An arginine projecting from a helix marked this site on the target, a polyketide cyclase/dehydrase from Thermaceae. The starting binder, an antibody Fv, met it with acidic side chains from both its heavy and light chains. All the structures and binding outcomes described here were computed, and none was measured.

Target sequence: MEYSLESTWALAAPLEAVWVALSDLERWPAWWPVVASVQPLKPGRADGSEAVYRLGGKVELRVCGVKPPESLEFHTETVLARWTLRFEEGTTLLHLSAWGCDDRERFAQAMSAGARGLARYLGVQLLEAGSWSAPNDPSIFP

Starting design: VH: QVQLVQSGAEVKKPGASVKVSCKAFGYTFTRYNIHWVRQAPGQGLEWVGWINPKSGETNYAQKFQGRVTMTRDTSISTAYMELSRLRSDDTAVYYCARESYMFPDLRIWGQGTMVTVSS VL: DIQMTQSPSSVSASVGDRVTIACRASESVNELLNWYQQRPGKAPQLLIYAASNLKSGVPSRFSGSGSGTDFTLTINSLQPEDFATYYCQQEYSTRQTFGGGTKLEIK

In silico complex, binder last:
Amino acid sequence: MEYSLESTWALAAPLEAVWVALSDLERWPAWWPVVASVQPLKPGRADGSEAVYRLGGKVELRVCGVKPPESLEFHTETVLARWTLRFEEGTTLLHLSAWGCDDRERFAQAMSAGARGLARYLGVQLLEAGSWSAPNDPSIFP
Amino acid sequence: QVQLVQSGAEVKKPGASVKVSCKAFGYTFTRYNIHWVRQAPGQGLEWVGWINPKSGETNYAQKFQGRVTMTRDTSISTAYMELSRLRSDDTAVYYCARESYMFPDLRIWGQGTMVTVSS
Amino acid sequence: DIQMTQSPSSVSASVGDRVTIACRASESVNELLNWYQQRPGKAPQLLIYAASNLKSGVPSRFSGSGSGTDFTLTINSLQPEDFATYYCQQEYSTRQTFGGGTKLEIK
């Protein structure tokens, strides 16, 4: 059975401020309490695509798609993930879809911690954060 | 059913080596690191190290550098820990444990393997 | 390596009591701190991950809190099956470390 793990965060914040915090992966440890470290391994192109990082000293993450300020896509050995952002009436909505990850509890915890941490880092209100699993939907990935 | 099943008890003399096995069932072996944790009789838990079963990369506690070797055989979903130059204070139960993906919280534990080092 | 210090090393308590166990890290581990329960003769079992999150199936009388260097595990309304040894473990470093353990005994 194929499925994705999903999360949506709603922040009372400008789109660009959220994009800057999200797209600078080396800053993730500053706001995402469950991300211990992000070490650059390979510089990317000017837009950040093809950059490689090591998270927590273990997992290599390769950035494979960057569409500022709307989309950031990356993969590890086993996980493909995409953030998408949109802005509505003073609120930035972040949506993450992740394929190949089956640790639902840890995913949900990491998303809750990230949502709270990003709101705190930006000094804005967190309006909503939720996580779930969803059926296979090829429209989420190119 | 996700589980880890370890090899049986070992009795060794000082100076020898021991190799403990840990066979994985019910999940994709290469997706999760395997940790080794030991516990001497009446003592606390002591982390020995981990192995990434996909790449074979290892990370050992400083105390065990140079004496421990962790390996795996992906064809039979089995991890191994070998400890050399055994001393009497290496007498312990040795556990293997599987982490969560990307996070080293140890969710699944083997039953433990007693290793006794005595003359 | 990050040193983890647990206190107390042992606690005597009665069924129904509230017990609090402390864990201190030698440097910040953010929220990357786990708690394990080990009953006599058994392998350890994960109770709490990332400071405050109960593993599925763990009774709600267990709770965890803290971040940075100072963490606590609290057991409300102690039950007979809770008499065990409890360990904290930091997952911040690639080289993990456990606390020395806290043995919870029947008074």
């Amino acid at each position: 059975m194929e499925y994705s793990l999903e999360s949506t965060w709603a922040l009372a914040a400008p789109l660009e401020a959220v994009w800057v915090a999200l797209s600078d992966l080396e800053r993730w440890p500053a706001w995402w309490p469950v991300v211990a470290s992000v070490q650059p391994l390979k510089p990317g192109r000017a837009d950040g695509s093809e950059a490689v990082y090591r998270l927590g000293g273990k997992v290599e993450l390769r950035v494979c798609g960057v569409k500022p300020p709307e989309s950031l896509e990356f993969h590890t050995e086993t996980v493909l993930a995409r953030w998408t952002l949109r802005f509505e009436e003073g609120t930035t909505l972040l949506h993450l879809s992740a394929w190949g990850c089956d640790d639902r509890e840890r995913f949900a915890q990491a998303m809750s911690a990230g949502a709270r941490g990003l709101a705190r880092y930006l000094g804005v209100q967190l309006l909503e954060a939720g996580s779930w699993s969803a059926p296979n939907d090829p429209s989420i990935f190119p | 059913q996700v589980q880890l099943v370890q090899s049986g008890a070992e009795v060794k003399k000082p100076g020898a080596s021991v190799k403990v096995s840990c066979k994985a069932f019910g999940y994709t072996f290469t997706r999760y690191n395997i940790h080794w944790v030991r516990q001497a009789p009446g003592q606390g838990l002591e982390w020995v190290g981990w192995i990434n079963p996909k790449s074979g990369e290892t990370n050992y506690a400083q105390k065990f550098q140079g004496r421990v070797t962790m390996t795996r055989d992906t064809s039979i979903s089995t991890a191994y820990m070998e400890l050399s130059r055994l001393r009497s204070d290496d007498t312990a139960v040795y556990y293997c444990a599987r982490e969560s993906y990307m996070f080293p919280d140890l969710r699944i534990w083997g039953q433990g393997t007693m290793v006794t080092v005595s003359s | 390596d990050i040193q983890m210090t647990q206190s107390p090393s042992s606690v005597s308590a009665s069924v129904g009591d509230r017990v609090t166990i402390a864990c201190r890290a030698s440097e910040s581990v953010n929220e990357l701190l786990n708690w394990y329960q080990q009953r006599p003769g058994k392998a350890p079992q994960l109770l709490i991950y990332a400071a405050s999150n109960l593993k599925s199936g763990v009774p709600s009388r267990f709770s965890g809190s803290g971040s940075g260097t100072d963490f606590t595990l609290t057991i409300n309304s102690l039950q007979p099956e809770d008499f065990a040894t409890y360990y904290c473990q930091q997952e911040y470093s690639t080289r993990q470390t456990f606390g020395g353990g806290t043995k919870l005994e029947i008074k």

Numbering runs sequentially along each chain, and binder residues are labelled heavy or light. The arginine was target Arg106, and its partners were heavy Asp105 and light Glu91.

## Design 1: heavy 33

Heavy Asn33→Ile replaced a CDR-H1 residue that only grazed target Lys58. The predicted interaction suffered, and the starting design remained the incumbent. The isoleucine packed against Lys58 and heavy Arg31 reached target Thr78, but the backbone of heavy Tyr101 lost its hydrogen bond to target Asp103. In this background, that loss may have outweighed the added packing.

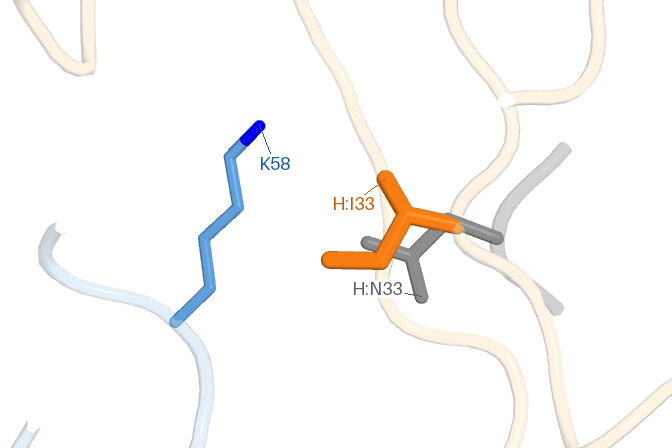
Heavy Asn33→Ile beside target Lys58, with the old side chain gray, the new one orange and the target blue. These views use one predicted model apiece and draw its polar contacts as dashes; the discussion ignores those that don't recur across predictions.

## Design 2: light 32 and 92

Light Leu32→Thr in CDR-L1 and light Tyr92→His in CDR-L3 changed residues resting on target Val34 and Ala36, respectively. This binder was predicted to engage the target far less tightly than the incumbent. It could not be placed reliably, so there were no new contacts to read. Smaller, more polar side chains probably covered this hydrophobic loop poorly, though either mutation could have been responsible.

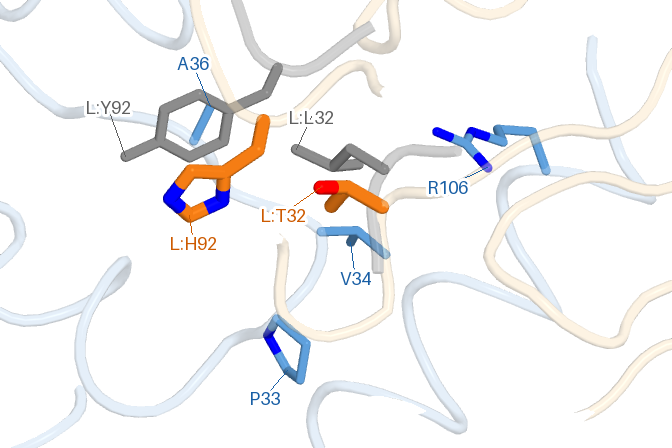
Light Leu32→Thr and Tyr92→His with target Pro33, Val34, Ala36 and Arg106.

## Design 3: heavy 31 and 104

Heavy Arg31→His came with heavy Pro104→Gly. The CDR-H1 arginine had formed a salt bridge with target Asp102 and a hydrogen bond to the backbone of target Gly100, while the CDR-H3 proline brushed target Lys58. With the pair, modelled binding improved, and this design became the incumbent.

The histidine traded the arginine's polar contacts for packing on target Thr78, the glycine stayed marginal, and light Tyr49 gained a hydrogen bond to target Glu105. A compact ring may have suited Thr78, or glycine may have let CDR-H3 relax; the two effects were not separated.

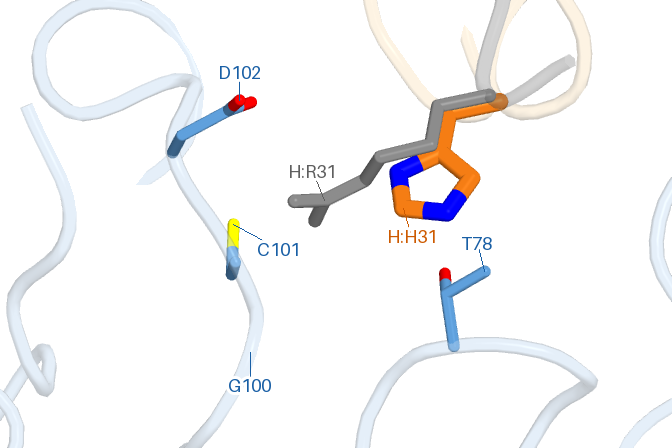
Heavy Arg31→His with target Thr78, Gly100 and Asp102.

## Design 4: heavy 32

Heavy Tyr32→His altered a CDR-H1 residue hydrogen-bonded to target Asp102. The computed interaction benefited, and the mutation was carried forward. Histidine bonded to both Asp102 and Asp103 of the target. Nearby, heavy Arg98 formed a salt bridge with Asp103, heavy Ser100 packed against that same aspartate, and heavy Asp105 packed against target Arg106, although light Tyr49 lost its new hydrogen bond. The shorter ring plausibly let the heavy chain settle closer to the acidic loop.

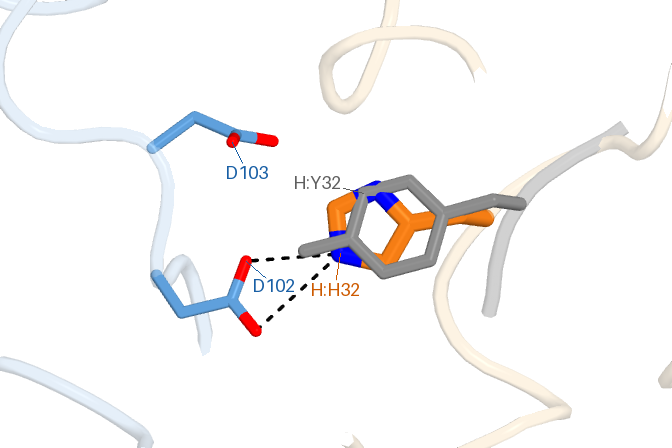
Heavy Tyr32→His with target Asp102 and Asp103.

## Design 5: heavy 33 and light 30

Heavy Asn33→Ile returned, now alongside light Asn30→Ser in CDR-L1. The asparagines had made only glancing contact with target Lys58 and Pro33, respectively. The binder bearing both was predicted to engage more tightly than the incumbent and took its place.

Isoleucine again lay against Lys58, and serine hydrogen-bonded to the backbone of Pro33. Since the isoleucine alone had fared worse, the serine was a tempting explanation. However, the neighbouring heavy residues had also changed since then, and this time the backbone bond from heavy Tyr101 to target Asp103 survived.

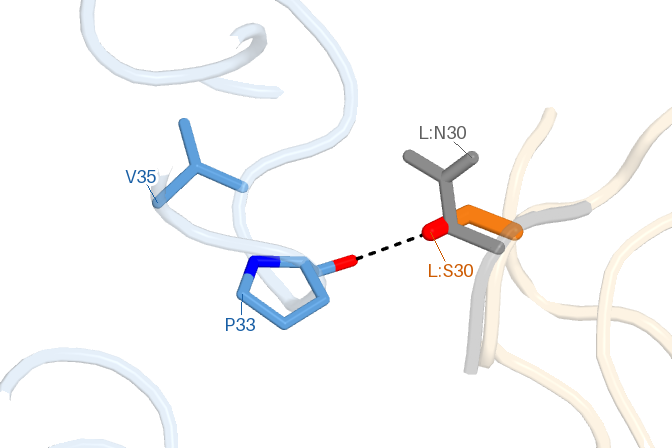
Light Asn30→Ser with target Pro33 and Val35.

## Design 6: heavy 103 and light 56

Heavy Phe103→Ile was paired with light Ser56→His. The CDR-H3 phenylalanine had nestled among target Val34, Arg106 and Ala110, and the CDR-L2 serine had bonded through its backbone to target Glu105. With these mutations, predicted binding weakened sharply. Histidine preserved the backbone bond, but isoleucine retained only Arg106. The likelier cause was that a shorter, branched side chain could not span the space the ring had filled.

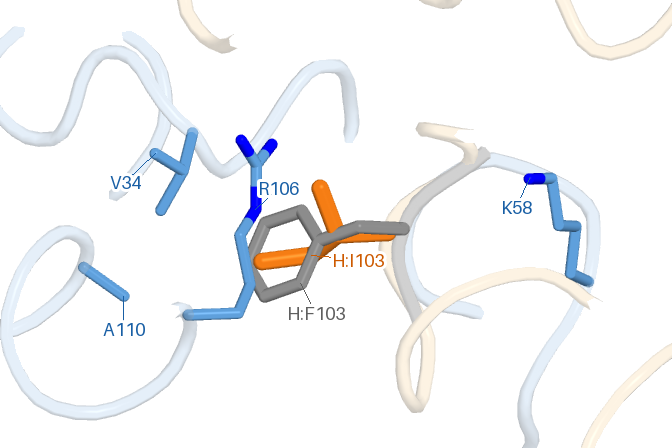
Heavy Phe103→Ile with target Val34, Arg106 and Ala110.

## Design 7: heavy 31 and light 50

Heavy His31→Gly accompanied light Ala50→Glu. In the incumbent, the histidine touched target Thr78 and bonded to the Gly100 backbone, while the CDR-L2 alanine skimmed target Arg106 and Gln109. The modelled interaction suffered badly.

Glutamate packed against target Val34 and Arg106 and formed a salt bridge with the latter, but glycine hardly reached Thr78. Heavy Tyr101 lost its bond to Thr78, and heavy Arg107 replaced heavy Arg98 as the partner of target Asp103, coming close to the like charge of Arg106. Lost packing and this rearrangement probably cost more than the glutamate supplied.

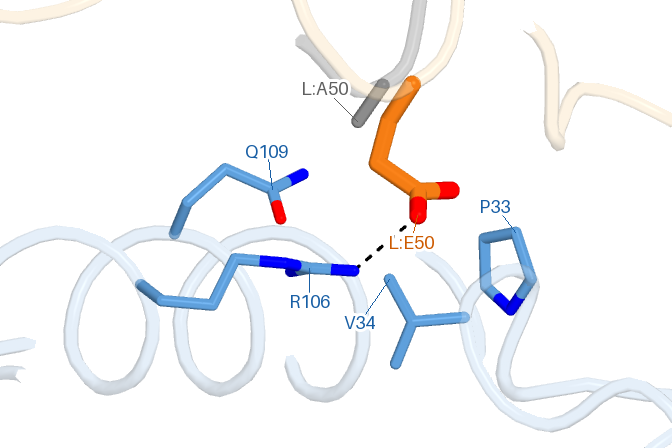
Light Ala50→Glu with target Val34, Arg106 and Gln109.

## Design 8: light 56 and 94

Light Ser56→Tyr and light Thr94→Tyr changed the backbone partner of target Glu105 and a CDR-L3 residue lying on target Gly57. This binder was expected to engage about as tightly as the incumbent, which stayed. The backbone bond persisted, and light Tyr94 extended its contact to target Lys58. Both positions seemed to have room for a ring without much to gain from one.

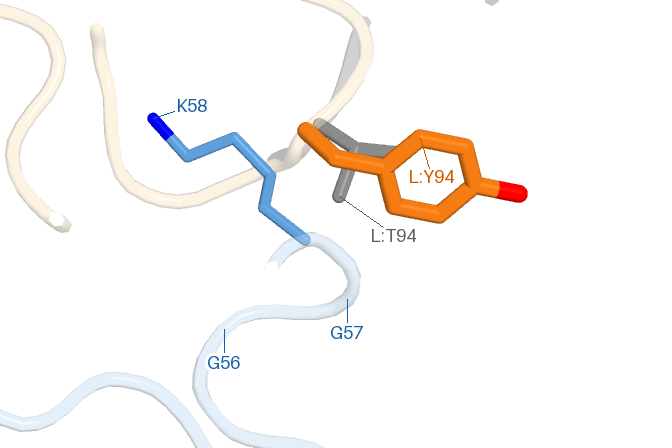
Light Thr94→Tyr with target Gly56, Gly57 and Lys58.

## Design 9: heavy 103 and light 49

Heavy Phe103→Trp enlarged the ring among target Val34, Arg106 and Ala110, while light Tyr49→Lys replaced a framework residue lying along target Glu105, Arg106 and Gln109. Computed binding weakened greatly, and no trustworthy arrangement of the complex emerged. Tryptophan may have been too bulky, or lysine may have exchanged useful aromatic packing for repulsion from Arg106.

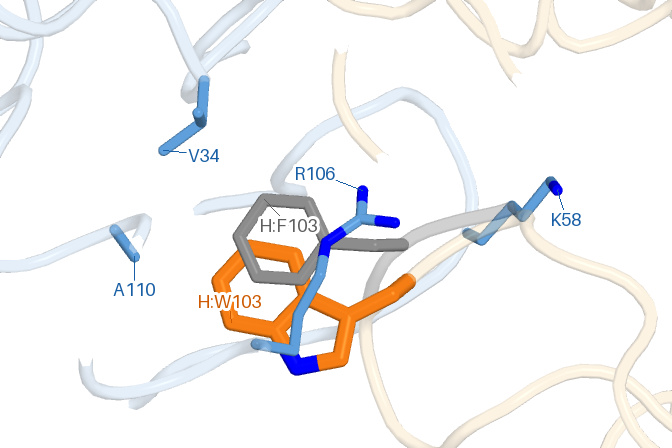
Heavy Phe103→Trp with target Val34, Arg106 and Ala110.

## Design 10: heavy 101

Heavy Tyr101→Thr shortened a CDR-H3 residue that packed against target Val59 and Val79, hydrogen-bonded to Thr76 and Thr78, and held Asp103 through its backbone. The predicted interaction was essentially unaffected, and the incumbent kept its tyrosine.

Threonine retained the backbone bond, touched target Cys101 and bonded to target Asp102 and Asp103. Heavy His32 regained a bond to Asp103, and heavy Met102 shifted from Val59 to Val79. These contacts apparently compensated for the missing ring.

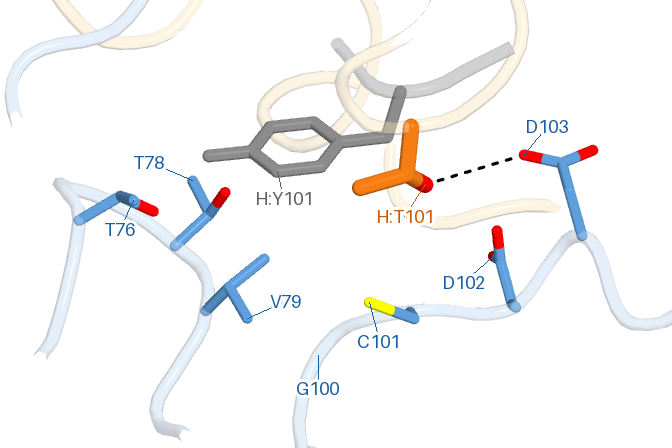
Heavy Tyr101→Thr with target Thr76, Thr78, Val79, Cys101, Asp102 and Asp103.

## Design 11: light 91

Light Glu91→Tyr replaced the CDR-L3 carboxylate paired with target Arg106. The resulting binder was predicted to engage far less tightly than the incumbent. Tyrosine still hydrogen-bonded to the arginine but could not offset its charge, and heavy Arg107 now lay close to it. Heavy Ser100 lost its packing and heavy Tyr101 its bond to target Thr78, although hydrogen bonds appeared elsewhere. This single mutation suggested that Arg106 needed an acidic partner here, though tyrosine's bulk may also have mattered.

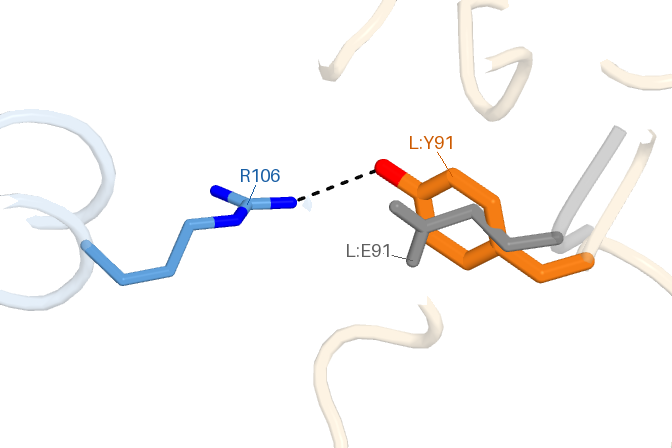
Light Glu91→Tyr with target Arg106.

## Design 12: heavy 54 and light 55

Heavy Lys54→Tyr in CDR-H2 came with light Lys55→Arg in CDR-L2. The first lysine had rested on target Glu77, and the second had scarcely reached target Glu105. Modelled binding held roughly steady, and neither mutation was kept. Tyrosine covered Glu77 and target Thr78, while arginine remained peripheral. The added contact was perhaps too superficial to matter.

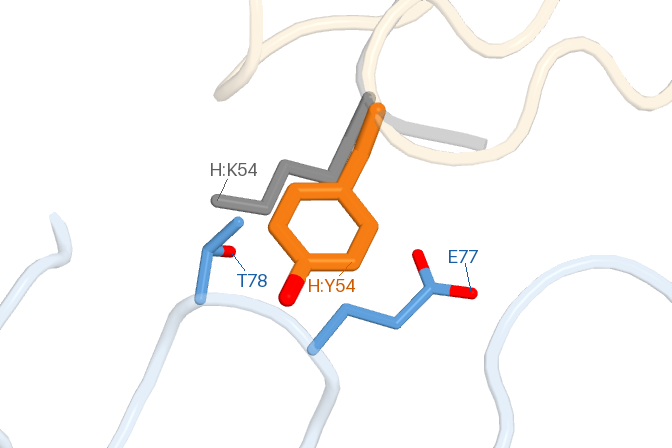
Heavy Lys54→Tyr with target Glu77 and Thr78.

## Design 13: heavy 57 and 104

Heavy Glu57→Ile replaced the CDR-H2 salt-bridge partner of target Arg54, and heavy Gly104→Glu added a side chain where glycine had brushed target Lys58 and Arg106. The predicted interaction suffered severely, and the binder's placement was too uncertain to interpret. Losing the salt bridge and crowding CDR-H3 were both plausible causes.

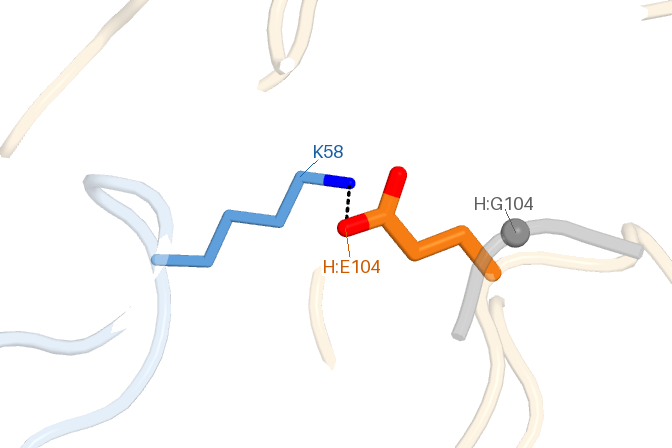
Heavy Gly104→Glu with target Lys58.

## Design 14: heavy 103 and light 54

Heavy Phe103→Glu put a charge where the ring had met target Val34, Arg106 and Ala110, and light Leu54→Val trimmed a CDR-L2 residue at the fringe of target Glu105. This binder was computed to engage much less tightly than the incumbent. Valine stayed marginal. Glutamate packed against Arg106 and formed a salt bridge with it but left Val34 and Ala110, as isoleucine had. Charge pairing seemed a poor substitute for that hydrophobic contact.

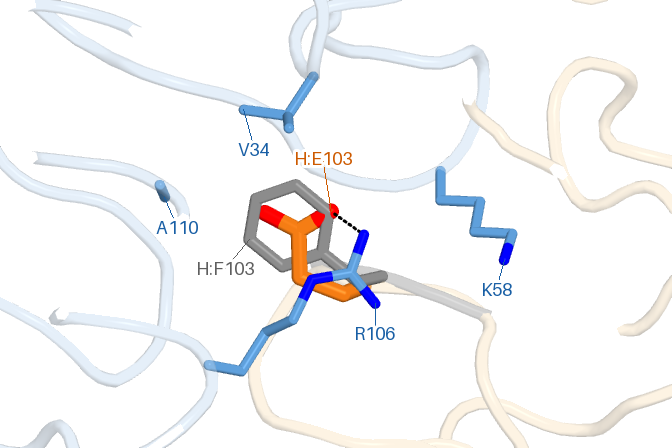
Heavy Phe103→Glu with target Val34, Arg106 and Ala110.

## The overall best

Design 5 finished on top, with predicted binding far better than that of the start. It carried heavy Arg31→His, Tyr32→His, Asn33→Ile and Pro104→Gly, together with light Asn30→Ser.

Final design: VH: QVQLVQSGAEVKKPGASVKVSCKAFGYTFTHHIIHWVRQAPGQGLEWVGWINPKSGETNYAQKFQGRVTMTRDTSISTAYMELSRLRSDDTAVYYCARESYMFGDLRIWGQGTMVTVSS VL: DIQMTQSPSSVSASVGDRVTIACRASESVSELLNWYQQRPGKAPQLLIYAASNLKSGVPSRFSGSGSGTDFTLTINSLQPEDFATYYCQQEYSTRQTFGGGTKLEIK

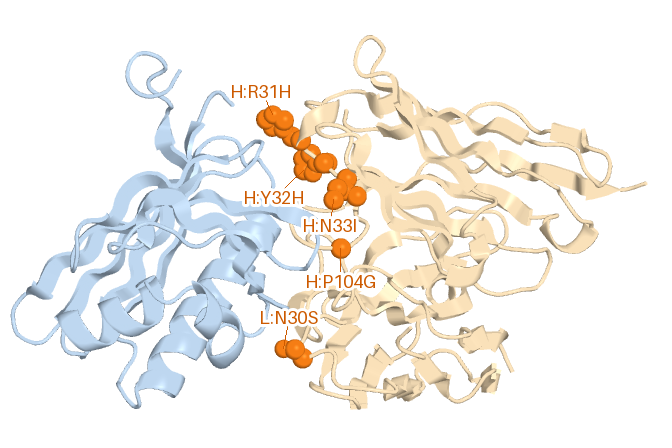
The final complex, with the target pale blue, the binder pale orange and side chains that differ from the start as orange spheres.

The predictions favored surrounding target Arg106 with acids at light 91 and heavy 105, phenylalanine at heavy 103 and tyrosine at light 49. Along the target's Gly100–Asp103 loop they favored histidines at heavy 31 and 32, supported by heavy Arg98. The preferred design also covered target Val34 and Ala36 with light Leu32 and Tyr92, offered the Pro33 backbone a small hydrogen-bond donor at light 30, and met target Arg54 and Lys58 with heavy Glu57 and Glu99, adding packing on the lysine from heavy Ile33 and Trp50.

Heavy 54 and 101 and light 55, 56 and 94 each accepted a substitution with little predicted change. The changes to avoid, judged mostly from paired mutations, were replacing heavy Phe103 or light Tyr49, removing the acids at light 91 or heavy 57, shrinking light 32 and 92, stripping heavy 31 to glycine, and adding glutamate at heavy 104 or light 50. The predictions favored keeping charge pairing and close packing together, and no design that gave up packing for another salt bridge to Arg106 came out ahead.